# A minibinder on the loops of a DUF7768 domain-containing protein

The surface this binder covers on its target, a DUF7768 domain-containing protein, is made mostly of loops. One loop presents lysines and aromatic rings before leading into a helix. Nearby lies a polar patch of aspartate, serine and lysine. The binder, a helical protein of 76 residues, meets this surface with its first and third helices.

Target sequence: MKLVYTAISKKLFYFKMHISKFVLEKDCIPLNPYMLWEYFMLDTIERDKIREANNTLVEKADELWVFGEVSDGVLAEIKLAKERQKPIKYFAVVDSKEIKEISKDEIEFEKELENTSKDEL

Starting binder sequence: SLEFHAQRLIPFINNPGNADDFEQAIQEAKAQLAVDKRMYAAMEPGSEAAEDKKIFIEQAEFIIRDAEKELAELRQ

Backbone model:
């Protein structure tokens, strides 16, 4: 089974288990940082350490799958995956139910990245 | 790990099962949302904690909206 890092918008945090289920149903192993780093660890471990761990997971994964809007953190993971020549797929959650693959042209950036070109995806 | 009441609605939206259990789960999520909104109102405006709480409130709002839509369709 392929190992898939799930790059997930914070606006989809409540969908973390639904996203992991979706990846597994596609015969892939989800590496989901929101499932791996429970909330207690995120509050008690330095942010730079968590970022370093996530970057290592991206490097070890076979593919990067992006869910929802792209933040600066997710964009950094996309850039790393591109640098490592890993396949990248993009998804949206529709009506709190369907997870649908979308094109990179359909991706929305979070407000902090409003001036970012989709060529960076 | 289902400590967030709105998150618990997602399995029901995908496979409703019993309509009364689904309705109960919706009411629990609404009760939690009301608590979260009161907590948000007491936070320092513009703080990182307040912005995070707002993001989770908005997620809960659209999940509850979608859950109510699904329950209404189930009961038709």
């Amino acid at each position: 089974m392929k190992l898939v890092y799930t790059a997930i918008s914070k606006k989809l945090f409540y969908f973390k288990m639904h996203i992991s289920k979706f990846v597994l149903e596609k015969d892939c192993i989800p590496l989901n940082p929101y499932m791996l780093w429970e909330y207690f660890m995120l509050d008690t471990i330095e942010r730079d350490k968590i970022r370093e761990a996530n970057n290592t997971l991206v490097e070890k994964a076979d593919e990067l799958w992006v869910f929802g809007e792209v933040s600066d953190g997710v964009l950094a993971e996309i850039k790393l995956a591109k640098e490592r020549q890993k396949p990248i797929k993009y998804f949206a959650v529709v009506d709190s139910k369907e997870i649908k693959e979308i094109s990179k042209d359909e991706i929305e950036f979070e407000k902090e990245l409003e001036n970012t070109s989709k060529d960076e995806l | 790990s289902l400590e967030f009441h709105a998150q618990r609605l997602i399995p029901f939206i995908n496979n409703p099962g019993n309509a009364d259990d689904f309705e109960q789960a919706i009411q629990e999520a609404k009760a939690q949302l009301a608590v979260d909104k009161r907590m948000y109102a007491a936070m320092e405006p513009g703080s990182e904690a307040a912005e995070d709480k707002k993001i989770f409130i908005e997620q809960a709002e659209f999940i509850i909206r979608d859950a109510e839509k699904e329950l209404a369709e189930l009961r038709q």

Every structure and outcome here comes from a computational prediction, and no binding was measured. Each round mutates the baseline, meaning the best design so far. Mutations come in pairs, so explanations are inferences and neither partner can take sole credit or blame.

## The aromatic loop

Round 1 changes the binder's Ile10 to Ser and Gln59 to Asn, and the design ranks far lower. In the baseline, Ile10 rests against the target's Tyr14, Phe15 and His18, while Gln59 hydrogen-bonds to the target backbone at Lys10, Lys11, Phe13 and Tyr14. The mutant cannot be placed reliably. Serine plausibly offers too little nonpolar surface, and asparagine, one carbon shorter than glutamine, may leave its amide out of reach.

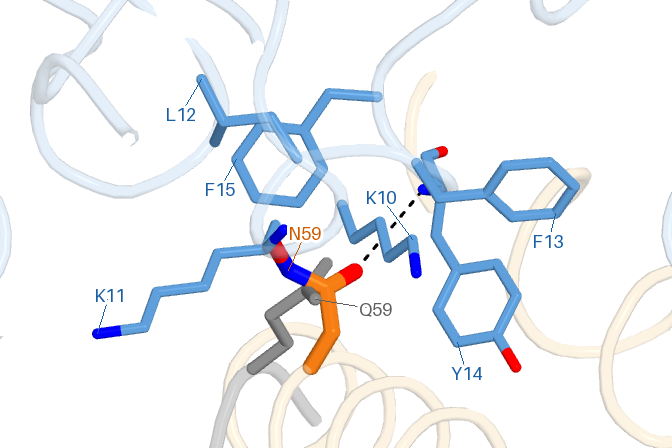
Gln59 to Asn beside the target loop from Lys10 to Phe15, with the old side chain gray, the new one orange and target residues blue. Here and below, any dashes link polar atoms that lie close in one sampled model; the text counts only contacts that most of the models share.

In round 2, Phe56 to Glu and Gln59 to Tyr make predicted binding much weaker. Phe56 lies against the target's Phe13 and Tyr14, whereas glutamate keeps only Tyr14. Tyr59 gives up the backbone bonds, instead touching target Tyr14 and Phe15 and hydrogen-bonding to His18. The binder shifts, suggesting that the ring cannot sit where the amide does.

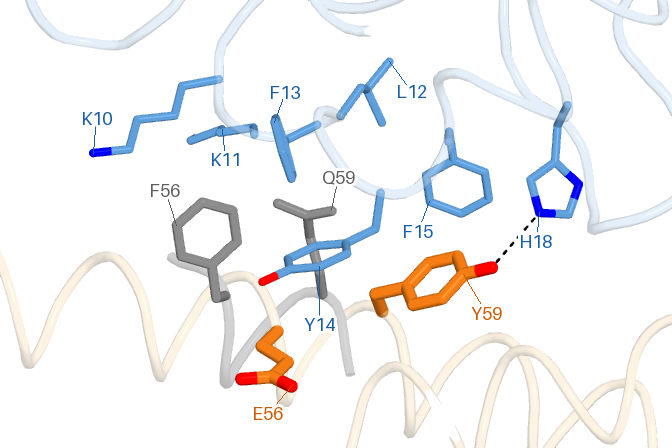
Gln59 to Tyr and Phe56 to Glu, with target residues Lys10 to Phe15 and His18.

Round 3 tries Phe4 to Leu with Ile55 to Tyr, and predicted affinity decreases sharply. Leu4 loses the contacts that phenylalanine makes with target Phe13 and Tyr14, and binder Ile10 also leaves that tyrosine. Tyr55 meets target Lys10 and Lys11 just as isoleucine does. The cost may come from uncovering the aromatic loop without gaining anything in return.

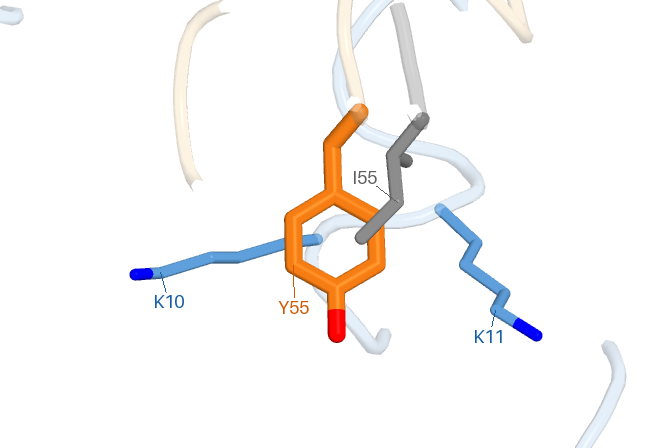
Ile55 to Tyr next to the target's Lys10 and Lys11.

With Phe4 to Ile and Ile63 to Met, round 4 is far inferior by the score. Met63 keeps target Tyr14 and Phe15 as neighbors, but Ile4 finds no lasting partner. The binder's Leu2 and Glu3 gain contacts, while its Gln7 and Ile10 lose theirs on the aromatic loop, so the first helix may be seated less well.

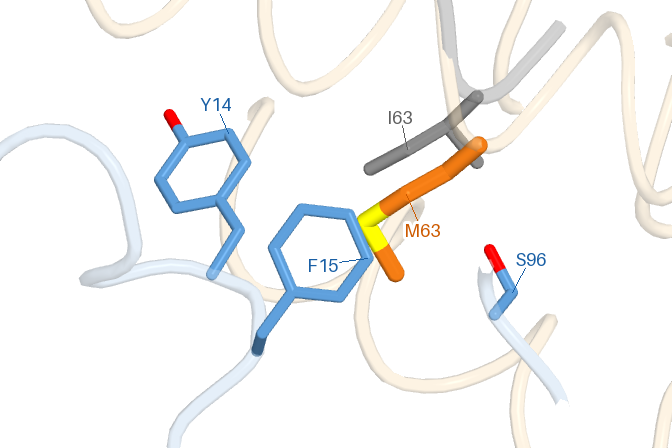
Ile63 to Met among target Tyr14, Phe15 and Ser96.

Round 5 introduces Phe4 to Arg and Gln59 to Arg, and ranks far lower. Long, positive side chains replace both the ring against target Phe13 and Tyr14 and the amide bonded to the loop backbone. No dependable arrangement emerges, although losing those bonds is a plausible cause.

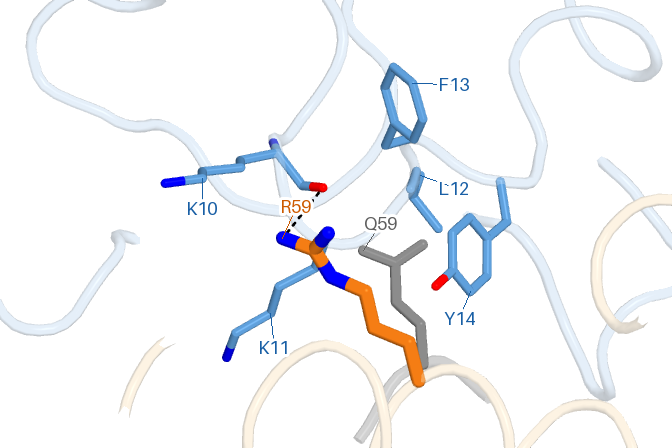
Gln59 to Arg alongside target residues Lys10 to Tyr14.

Round 6 combines Gln59 to Val with Ala60 to Asn, and predicted binding is much weaker. Valine's side chain cannot hydrogen-bond, and asparagine adds bulk where alanine only grazes target Tyr14. Either could disturb the fit, but the modelled complex is too uncertain to show how.

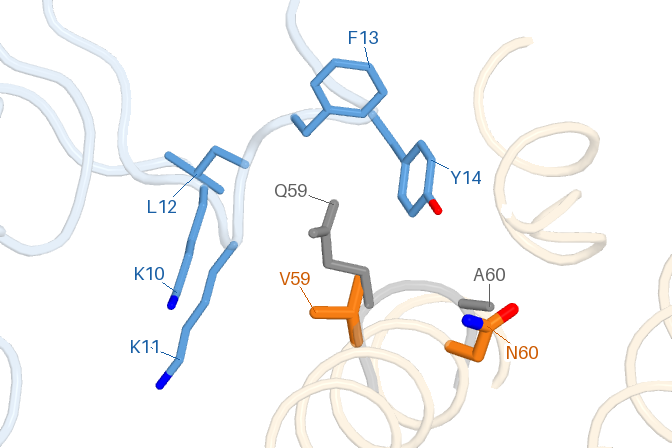
Gln59 to Val and Ala60 to Asn at the target loop from Lys10 to Tyr14.

## The lysines flanking the aromatic rings

Round 7 pairs Phe4 to Arg with Gln7 to Glu, and predicted affinity increases. Arg4 gives up target Phe13 and Tyr14. Glu7 keeps glutamine's contact with target Tyr14, reaches Met17 and forms a salt bridge with Lys16. Farther along, binder Asn14 gains a hydrogen bond to the backbone of target Ser96. The new charge pair may be what helps, and the ring at position 4 is evidently dispensable in this setting. Both mutations enter the baseline.

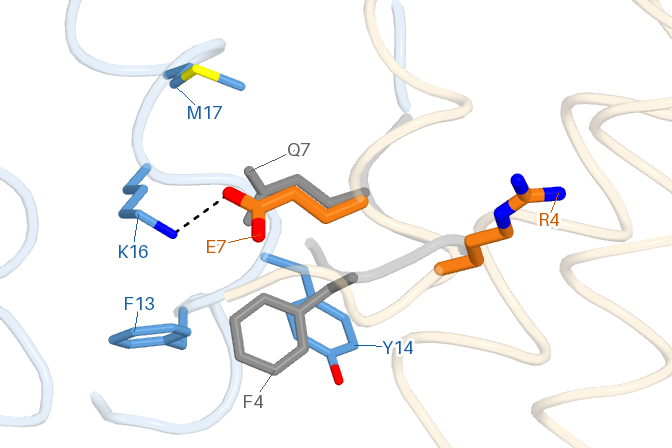
Gln7 to Glu and Phe4 to Arg, with target Phe13, Tyr14, Lys16 and Met17.

In round 8, Asp52 to Gln and Gln59 to Ile leave the design far inferior by the score. The first removes the charge that pairs with target Lys10, and the second removes the amide that holds the loop backbone. The binder's position becomes uncertain, perhaps because neighboring polar attachments go together.

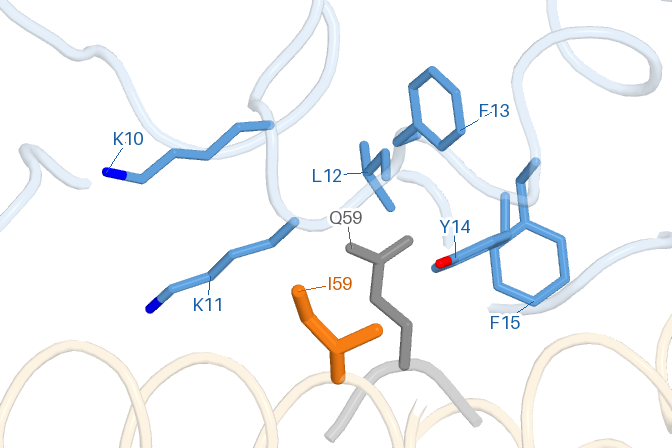
Gln59 to Ile beside target residues Lys10 to Phe15.

## Between the target's His18 and its polar patch

Round 9 changes Asn14 to Gln and Glu70 to Trp, and the design ranks higher. The longer Gln14 exchanges a backbone hydrogen bond at target Ser96 for one at Lys97, and also leans on His18. Trp70 gives up a salt bridge with target Lys97 but lies against Asp95 and Lys97 and bonds to the Asp95 backbone. Tryptophan may suit this site because it combines a broad face with a hydrogen-bond donor. Both mutations are kept.

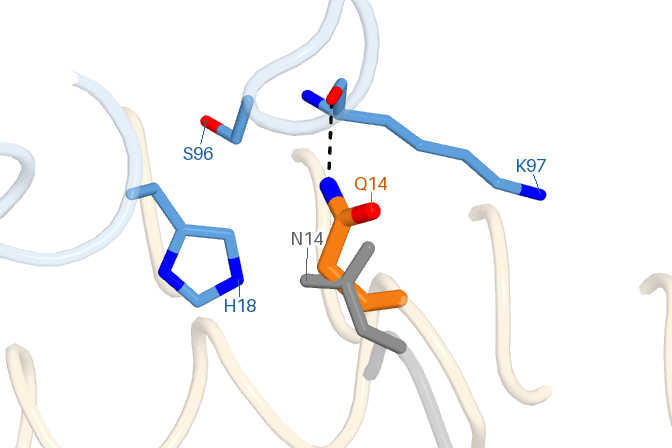
Asn14 to Gln near the target's His18, Ser96 and Lys97.

Ile10 to Trp and Pro11 to Leu, in round 10, make predicted binding weaker. Trp10 retains target Phe15 and His18 but loses Tyr14, and Leu11 lacks proline's contact with His18. Binder Gln14 also stops leaning on that histidine. The large ring may displace the first helix, at a cost that new contacts from binder Leu2 and Glu3 do not repay.

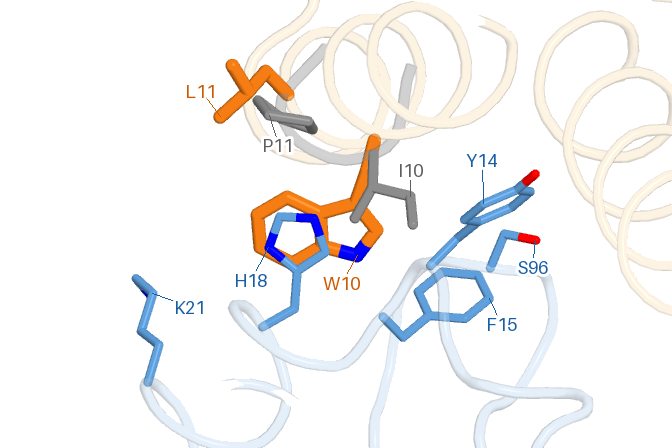
Ile10 to Trp and Pro11 to Leu, with target Tyr14, Phe15, His18, Lys21 and Ser96.

Round 11 makes Tyr40 to Leu and Phe62 to Lys, and the result is superior by the score. Position 40, on the second helix, has no stable contact with the target before or after. Lys62 loses phenylalanine's contact with target Phe15 and only brushes Asp95 and Ser96. Elsewhere, binder Glu3 gains target Tyr14 and a salt bridge with Lys16. A positive charge near target Asp95 might help, but the contacts at the mutated sites do not explain the gain. The baseline takes both mutations.

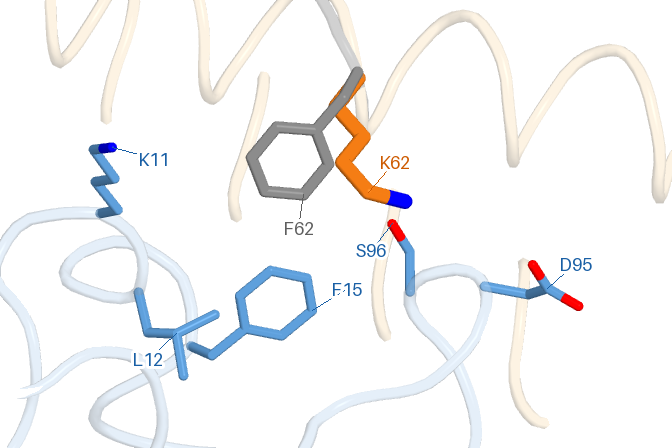
Phe62 to Lys amid target Lys11, Leu12, Phe15, Asp95 and Ser96.

## Around the target's Asp95 and Ser96

Round 12 tries Asp66 to Lys with Trp70 to Asp, and predicted affinity decreases greatly. Asp66 sits close to the like-charged target Asp95, but it hydrogen-bonds to both the side chain and backbone of Ser96. Lys66 trades those bonds for a salt bridge with Asp95, while binder Lys69 loses its own bridge to that residue. Asp70 keeps none of tryptophan's contacts. Relieving an apparent repulsion seems not to cover these losses.

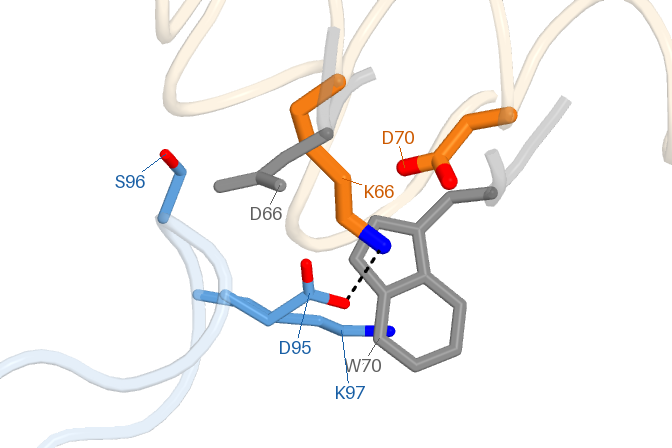
Asp66 to Lys and Trp70 to Asp beside target Asp95, Ser96 and Lys97.

In round 13, Glu3 to Arg and Asp66 to Trp give a design that ranks far lower. Glu3 touches target Phe13 and Tyr14 and pairs with Lys16, whereas arginine holds none of them, possibly because the lysine repels it. Trp66 stays against target Asp95 and Ser96 but lacks aspartate's hydrogen bonds.

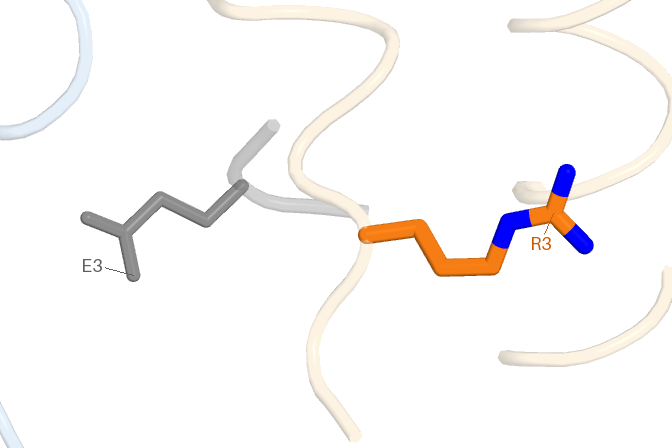
Glu3 to Arg, with the old binder laid onto the new pose and no target residue close enough to draw.

Round 14 changes Gln14 to Asn and Trp70 to Glu, and predicted binding is much weaker. These are the starting residues again. Asn14 touches target Lys97 but lacks glutamine's hydrogen bonds to His18 and the Lys97 backbone. Glu70 recovers its salt bridge with target Lys97 while losing Asp95. The reversal supports the pair from round 9 without separating its members.

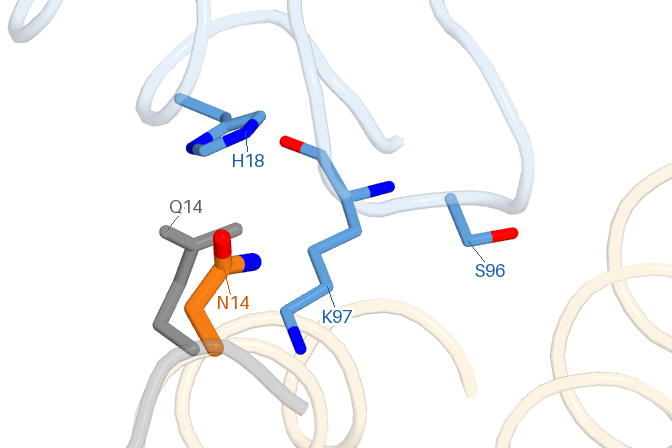
Gln14 to Asn with the target's His18, Ser96 and Lys97.

## Across both target loops

Gln59 to Ala and Trp70 to Arg make round 15 far inferior by the score. Ala59 still touches target Lys11 and Tyr14, but the backbone hydrogen bonds disappear. Arg70 replaces tryptophan's contacts with a positive charge near target Lys97. The hold on both patches probably suffers.

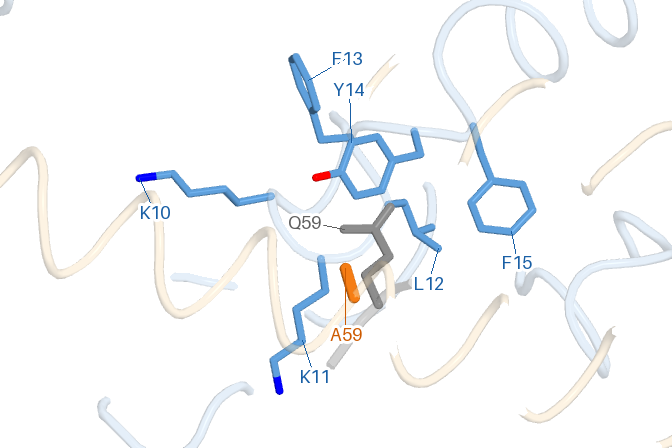
Gln59 to Ala at the target loop from Lys10 to Phe15.

Round 16 brings Leu2 to Met and Asp66 to Leu, and predicted affinity decreases steeply. Leu2 only skims target Tyr14, and methionine makes no persistent contact. Leu66 is roughly aspartate's shape and remains against target Asp95 and Ser96, but its side chain cannot hydrogen-bond. Those missing bonds are the likelier cause, though binder Glu3, Gln14 and Trp70 also lose interactions.

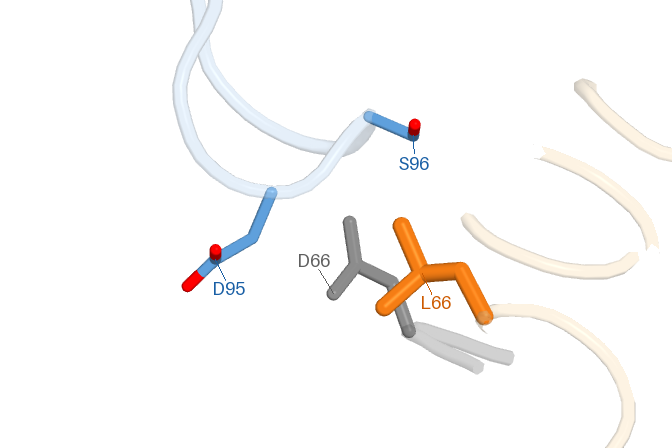
Asp66 to Leu next to target Asp95 and Ser96.

Round 17 changes Ile10 to Asp and Ile13 to Lys, and the design ranks far lower. In the baseline, Ile10 covers target Phe15 and His18, and Ile13 lies against target Ser96 and Lys97. The mutant has no trustworthy placement. Burying an acid against the rings and bringing one lysine toward another could both be costly.

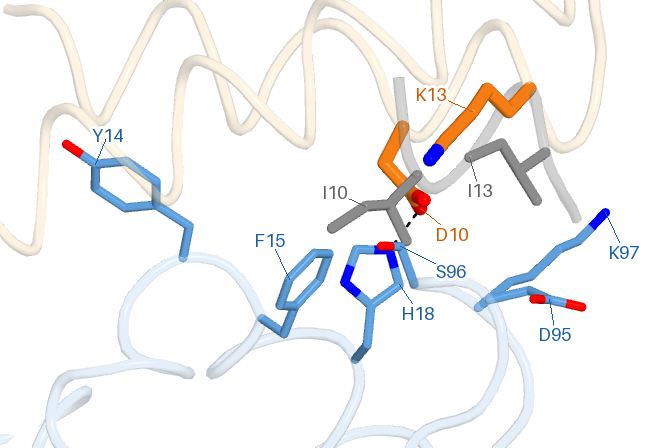
Ile10 to Asp and Ile13 to Lys, with target Tyr14, Phe15, His18 and Asp95 to Lys97.

## The whole interface

The best design is the baseline from round 11, which ranks far higher than the start. It carries Phe4 to Arg, Gln7 to Glu, Asn14 to Gln, Tyr40 to Leu, Phe62 to Lys and Glu70 to Trp.

Final binder sequence: SLERHAERLIPFIQNPGNADDFEQAIQEAKAQLAVDKRMLAAMEPGSEAAEDKKIFIEQAEKIIRDAEKWLAELRQ

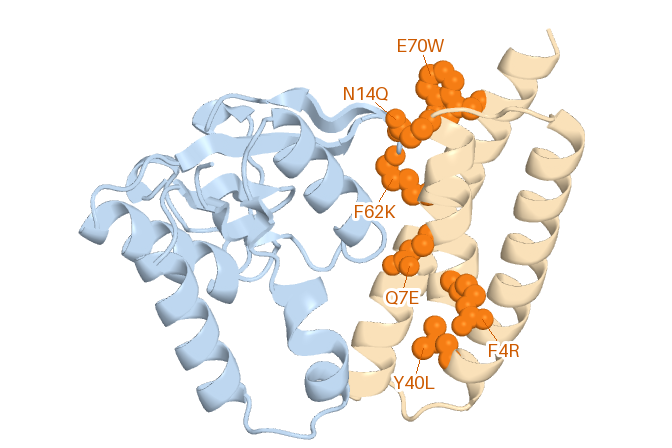
The final complex, with the target pale blue, the binder pale orange and side chains that differ from the start as orange spheres.

The predictions favor a binder that hydrogen-bonds to the target's exposed backbone. Gln59 does this at the aromatic loop, and Asp66 does it at target Ser96. Every design replacing either ranks far lower, though always with a second mutation present. Gln14 and Trp70, favored as a pair, extend the pattern to target Lys97 and Asp95.

Around these bonds, the favored design keeps nonpolar Ile10, Phe56 and Ile63 against the target's rings. It places acids at positions 3 and 7 facing target Lys16, at 52 facing Lys10 and at 48 facing Arg47, while its Lys69 pairs with target Asp95. Binder positions 4 and 62 need not be aromatic.

The predictions argue against polar or very bulky residues at binder position 10, charged residues at 70, and any change of length or chemistry at 59. They also discourage giving up the hydrogen bonds of Asp66 merely to remove a like-charge contact.